Reading a minibinder interface, mutation by mutation

The target is 6-carboxy-5,6,7,8-tetrahydropterin synthase from a Rickettsiales bacterium, possibly one domain of it: MVSKFSDTQNTNDKLTLILFKTYFFESAHYMPAFSKKHSYGNIHGHTFEITVFVKGKKNPSKGWVMDFKKIDAIVNPLIRKIDHKLLNDVKGLENPTSENIAIWFWKNIKKKIPNLKEIEINRPRVGGCSYSE

The starting binder has 79 residues: SGRSPGSKLVTNLIVSEQLQGGRLPDLGARVREVAARSTLADLDEARALLRERVNDPRDAAIAERVADQVRAAIEEKDQ

Predicted starting complex, target first:
Amino acid sequence: MVSKFSDTQNTNDKLTLILFKTYFFESAHYMPAFSKKHSYGNIHGHTFEITVFVKGKKNPSKGWVMDFKKIDAIVNPLIRKIDHKLLNDVKGLENPTSENIAIWFWKNIKKKIPNLKEIEINRPRVGGCSYSE
Amino acid sequence: SGRSPGSKLVTNLIVSEQLQGGRLPDLGARVREVAARSTLADLDEARALLRERVNDPRDAAIAERVADQVRAAIEEKDQ
Repeated sequence: MVSKFSDTQNTNDKLTLILFKTYFFESAHYMPAFSKKHSYGNIHGHTFEITVFVKGKKNPSKGWVMDFKKIDAIVNPLIRKIDHKLLNDVKGLENPTSENIAIWFWKNIKKKIPNLKEIEINRPRVGGCSYSE
Repeated sequence: SGRSPGSKLVTNLIVSEQLQGGRLPDLGARVREVAARSTLADLDEARALLRERVNDPRDAAIAERVADQVRAAIEEKDQ
């Protein structure tokens, strides 16, 4: 005797959800294509927000898509490579536009989180970039 | 890249101080740590980049002040 309530519970466990977490770092950068005479060509600092989006099904027993601590373990070492540093000295960030920063995070996270859906880079009060494949 | 590891350490210390508005905690200890792992040539390379790319007078002053501290610490360890 299978109740309608039981069928509803099974359907909810098959839902696809998007889990997300935002991390912050402060870094300096300059745009190498511009000279010192242009503001973009000068070293300047920003607070950056990175949001990681992971798509998946809810685990039936634990009720989550993924443990946030597992995301932290992958993202926090990347933050440490760039936080309070000149981005231009980081391999792959020699031209550190918001677009290239988003791509850099994607490449470094995707190989450890195959169901990574999106990386969003935001500079508060300035703008940002969203990258997905 | 073309920049030495020691030059990157000096640059990152200066950038950290600039990001903190000249109030980085434990600056003296960090200066000694960086100086232990860098040379005067590394410092010259870092100063060249910062002089080329820093236009803000307050950030330029921070860069020169920290660079002078690193120079002094390198000279002390080389004695």

The site is mostly loops and strands. The binder's first helix lies against target His84, Lys85, Leu86 and Asp89, while its third helix and the following loop meet target Tyr30 through Ile43. All structures and binding changes here are computed, with none checked by measurement. Each round mutates the binder's parent sequence, the best design so far.

Round 1. Thr11 rests on target Leu86, and Ser16 hydrogen-bonds to the backbone of target His84. What does Thr11Val + Ser16Ala do?

Prediction: It ranks better and becomes the parent sequence. Val11 keeps the leucine contact, Ala16 only grazes His84, and binder Gln20 now leans on that histidine. Replacing a hydroxyl with a methyl plausibly suits a leucine neighbour, though neither mutation is tested alone.

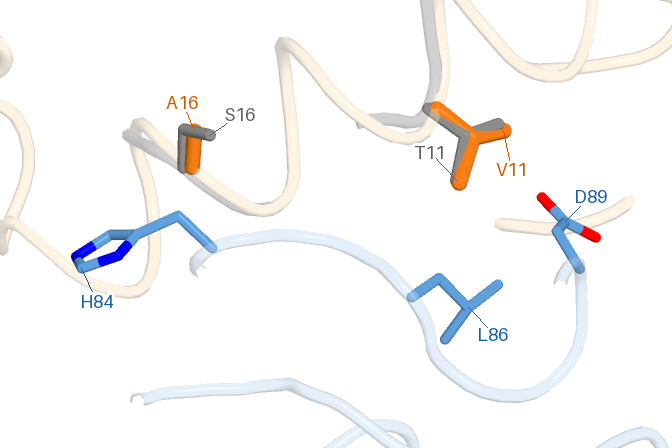
Thr11Val + Ser16Ala by target His84, Leu86 and Asp89, with old side chains gray, new ones orange and target residues blue. Each close-up shows one of several predicted models, with close polar atoms joined by dashes; the text goes by what most predictions agree on, which may be fewer bonds.

Round 2. Arg3 forms a salt bridge with target Asp89; Asn12 touches target Lys85 and hydrogen-bonds to the Leu86 backbone. How does Arg3Asn + Asn12Tyr fare?

Prediction: It ranks far worse. Tyr12 reaches all three target residues and bonds to the Asp89 backbone instead, while Asn3 has no lasting contact. The new packing may not repay the lost salt bridge and Leu86 bond.

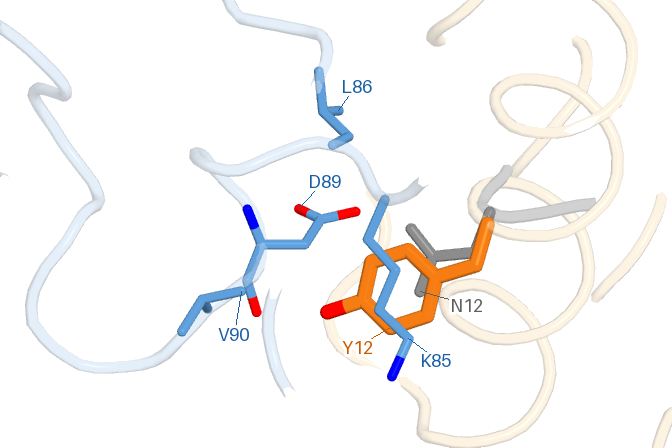
Asn12Tyr by target Lys85, Leu86 and Asp89.

Round 3. Val11 sits on target Leu86, and Glu52 brushes target Lys36. What about Val11Tyr + Glu52Gln?

Prediction: It comes out far behind. Tyr11 keeps Leu86 and adds a hydrogen bond to target Asp89; Gln52 still brushes Lys36. The contacts do not explain the drop, though the ring may be too bulky.

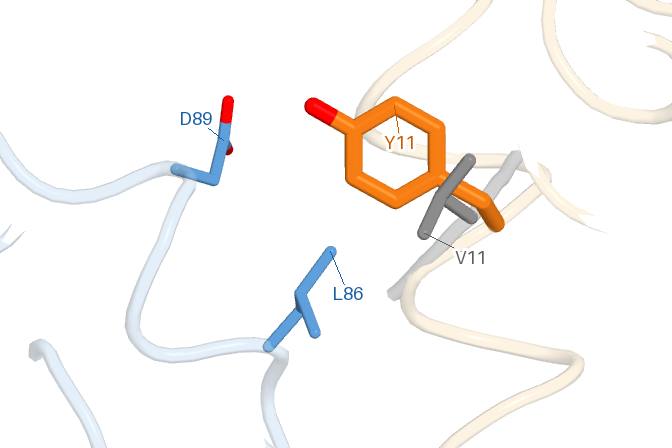
Val11Tyr by target Leu86 and Asp89.

Round 4. Arg51 hydrogen-bonds through its backbone to target Lys36, which Glu52 skims. Does Arg51Leu + Glu52Gly matter?

Prediction: It ranks about level, and the parent sequence stays. Leu51 keeps the bond, which needs no particular side chain. Binder Arg53 nears the like-charged Lys36 and loses its bond to target Phe34, and binder Val54 and Asn55 also shed contacts, at no apparent net cost.

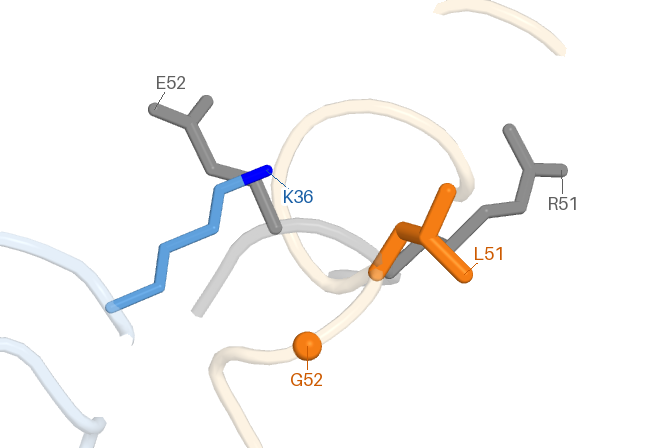
Arg51Leu + Glu52Gly by target Lys36.

Round 5. Gln20 hydrogen-bonds to target His84. Arg53 lies against target Tyr30 and Ile43 and bonds to the backbones of Phe34, Gly41 and Ile43. Where does Gln20Met + Arg53Val land?

Prediction: It is a much poorer predicted binder. Both new residues keep the packing, but the His84, Phe34 and Gly41 bonds vanish. Nonpolar side chains cannot replace those bonds, which probably matters.

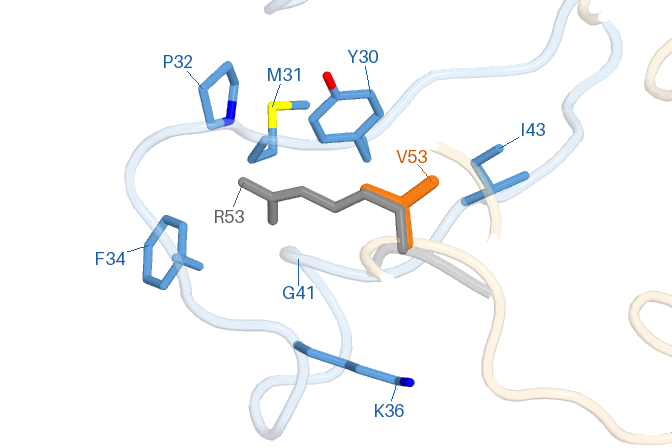
Arg53Val by target Tyr30, Phe34, Gly41 and Ile43.

Round 6. Asn12 holds target Lys85 and Leu86, and Ala16 grazes target His84. What follows from Asn12Leu + Ala16Leu?

Prediction: The pair is expected to hurt badly, and no reliable binding arrangement emerges. Leu12 lacks a hydrogen-bonding side chain and Leu16 may crowd His84, but both explanations are guesses.

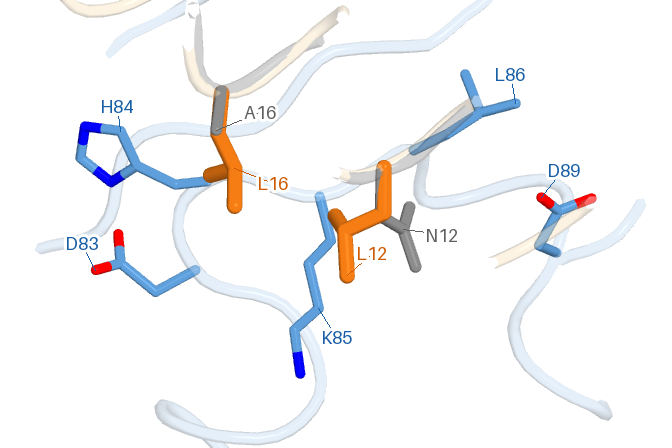
Asn12Leu + Ala16Leu laid onto the parent's pose, by target His84, Lys85 and Leu86.

Round 7. Leu19 nestles against target Ser27 and His84, while Glu52 hardly meets target Lys36. How does Leu19Ala + Glu52Leu compare?

Prediction: It ranks far worse, with its placement uncertain. Alanine may leave a gap where leucine sat, though Leu52 could also contribute.

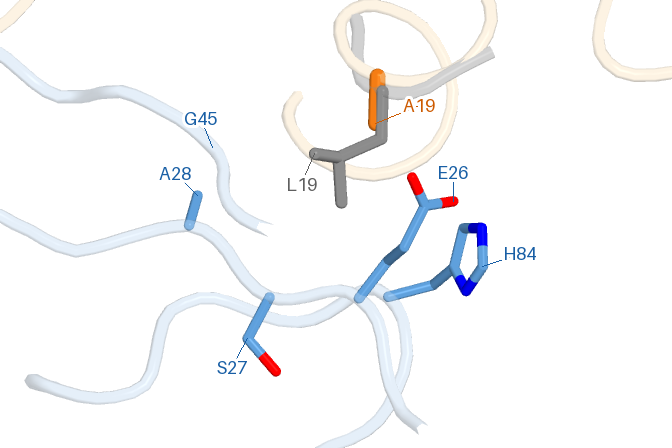
Leu19Ala laid onto the parent's pose, by target Ser27, Gly45 and His84.

Round 8. Val15 touches target Ala28 and Lys85, and Arg53 bonds to the backbones of target Phe34, Gly41 and Ile43. What comes of Val15Ser + Arg53Asn?

Prediction: It is far inferior by the score and has no convincing docked position. Serine offers little nonpolar surface and asparagine lacks arginine's reach, so both halves of the interface may weaken together.

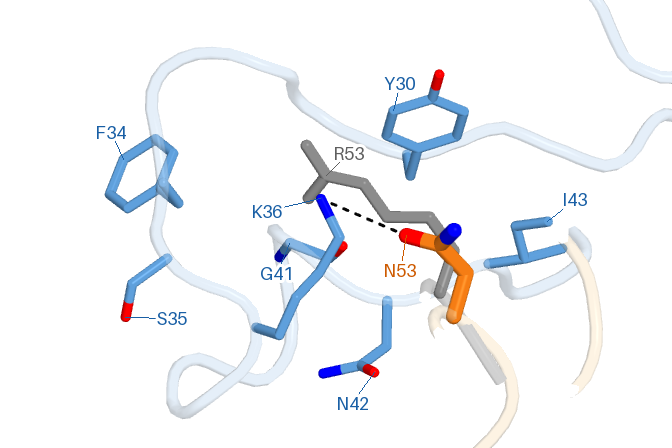
Arg53Asn by target Tyr30, Phe34, Gly41 and Ile43.

Round 9. Asn12 bonds to the backbone of target Leu86, and Gln20 to target His84. What happens when both turn acidic, in Asn12Asp + Gln20Glu?

Prediction: The variant comes out ahead and becomes the parent sequence. Both bonds survive, and binder Ala16 settles onto His84. Carboxylates keep the amides' shapes and may accept hydrogen bonds more strongly, with Asp12 also beside positive Lys85. That seemingly outweighs having Asp12 near target Asp89 and Glu20 near target Glu26.

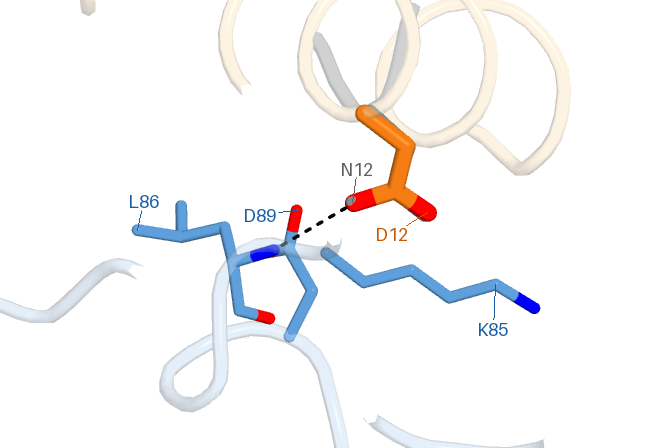
Asn12Asp by target Lys85, Leu86 and Asp89.

Round 10. Arg3 pairs with target Asp89, and the Arg51 backbone with target Lys36. What is the effect of Arg3Tyr + Arg51Ala?

Prediction: It ranks far worse. Ala51 keeps the backbone bond, but Tyr3 finds no stable partner, and binder Val54 and Asn55 each lose a contact. Since position 51 has tolerated leucine, the missing salt bridge is the likelier cause.

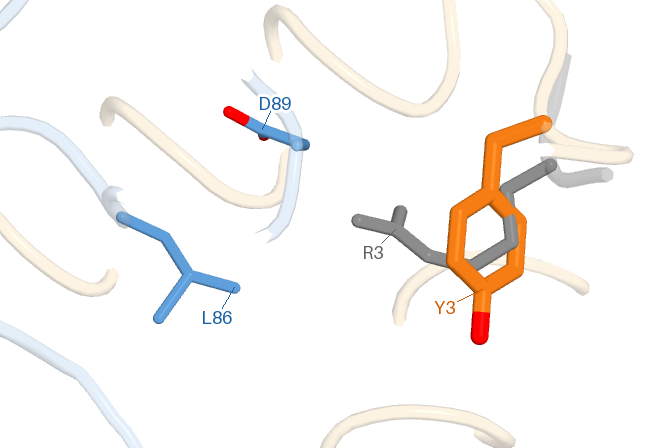
Arg3Tyr by target Leu86 and Asp89.

Round 11. Neither Gly28 nor Asp59 of the binder has a steady hold on the target. Does Gly28Glu + Asp59Asn change anything?

Prediction: It is essentially a tie, so the parent sequence is kept. Both positions stay off the interface, which probably explains it. Binder Leu49 and Val54 gain contacts while Asn55 loses some.

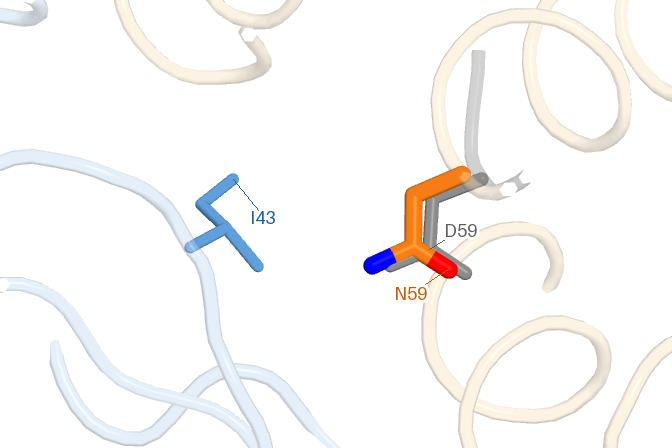
Asp59Asn with target Ile43.

Round 12. Arg3 bridges to target Asp89, and Ala16 rests on target His84. How about Arg3Val + Ala16Gly?

Prediction: It falls far behind. The bridge goes, Gly16 scarcely reaches His84, and binder Val15 leaves target Ala28, although binder Leu49 gains target Tyr30. Besides the lost charge pair, glycine may loosen the helix.

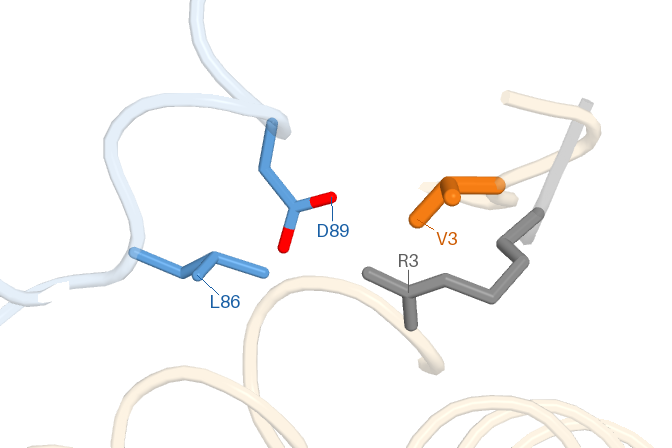
Arg3Val by target Leu86 and Asp89.

Round 13. Val11 covers target Leu86, and Leu19 fits against target Ser27, Gly45 and His84. What does Val11Arg + Leu19Ala bring?

Prediction: It is expected to hurt considerably. Arg11 trades Leu86 for a salt bridge with target Asp89, Ala19 only skims His84, and binder Val54 and Asn55 lose contacts. An extra charge pair apparently cannot replace the nonpolar packing.

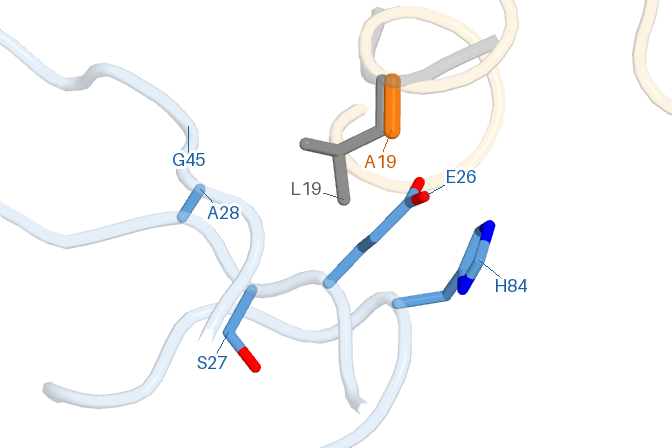
Leu19Ala by target Ser27, Gly45 and His84.

Round 14. The Arg51 backbone bonds to target Lys36, and Glu52 lightly touches it. How does Arg51Leu + Glu52Tyr rank?

Prediction: It ranks far worse, and the model cannot place it reliably. Leu51 was tolerated beside Gly52 in an earlier parent, so suspicion falls on the bulky tyrosine.

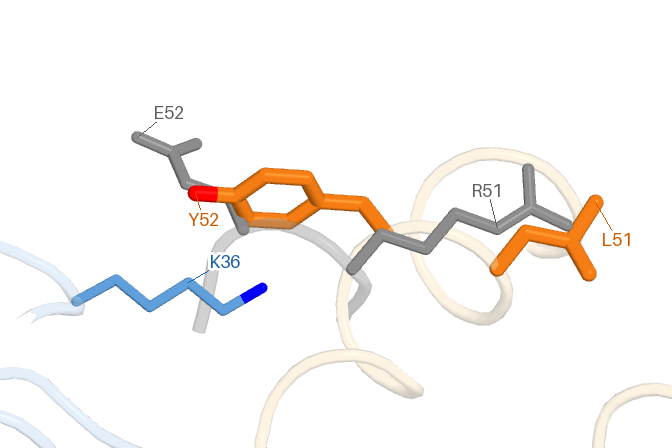
Arg51Leu + Glu52Tyr laid onto the parent's pose, by target Lys36.

Round 15. Asp12 engages target Lys85 and Leu86, and Arg53 grips the target loop around Phe34 and Gly41. What results from Asp12Gln + Arg53Tyr?

Prediction: It is a far poorer predicted binder. Gln12 keeps the Leu86 bond. Tyr53 keeps its packing and adds target Lys36, which also forms a salt bridge with binder Glu52. But the Phe34 and Gly41 bonds go, as do bonds from binder Asn55, and these probably count for more.

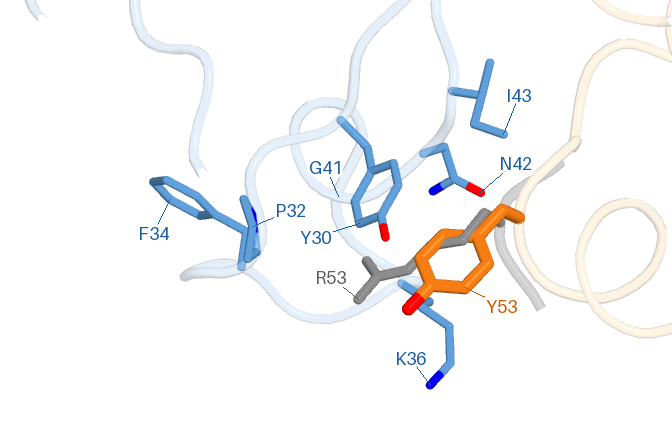
Arg53Tyr by target Tyr30, Phe34, Lys36 and Gly41.

Round 16. Lys8 leans on target Asp89, and Arg53 bonds to target Phe34 and Gly41. Where does Lys8His + Arg53Leu stand?

Prediction: It is far inferior by the score. His8 gains a hydrogen bond to Asp89, Leu53 adds contacts with target Lys36 and Asn42, and binder Glu52 pairs with Lys36. Again the Phe34 and Gly41 bonds disappear and binder Asn55 loses bonds, suggesting that arginine's hydrogen-bonding tip is hard to replace.

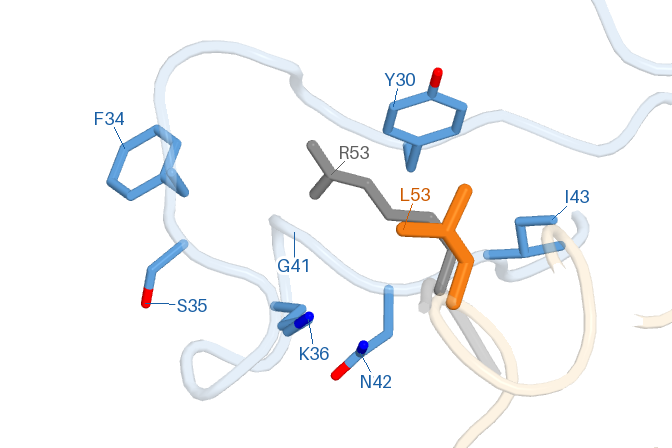
Arg53Leu by target Tyr30, Phe34, Gly41 and Ile43.

The best design comes from round 9 and carries Thr11Val + Asn12Asp + Ser16Ala + Gln20Glu. It ranks far better than the start, with a confidently predicted interface: SGRSPGSKLVVDLIVAEQLEGGRLPDLGARVREVAARSTLADLDEARALLRERVNDPRDAAIAERVADQVRAAIEEKDQ

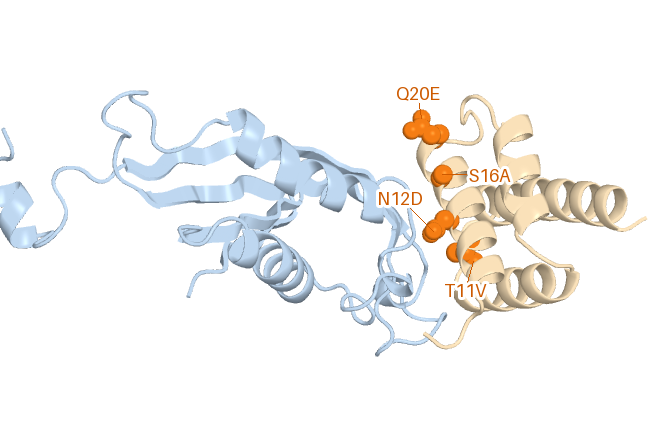
The final complex, with the target pale blue, the binder pale orange and side chains changed from the start as orange spheres.

What does this target want? Because the mutations came in pairs, each preference is an inference. The predictions favor arginine at binder position 3, pairing with target Asp89, and at 53, bonding to the backbones of target Phe34 and Gly41. Along the first helix they favor nonpolar side chains of matched size: Val11 on target Leu86, Val15 on Ala28 and Lys85, Ala16 on His84, and Leu19 against Ser27, Gly45 and His84. Acidic side chains suit binder positions 12 and 20, bonding to target Leu86 and His84. Binder position 51 contributes through its backbone, and 28 and 59 appear permissive.

The predictions argue against replacing Arg3 or Arg53, shrinking Val15 or Leu19, putting glycine at 16, and adding bulk at 11, 12, 16 or 52, even where a larger side chain makes new contacts.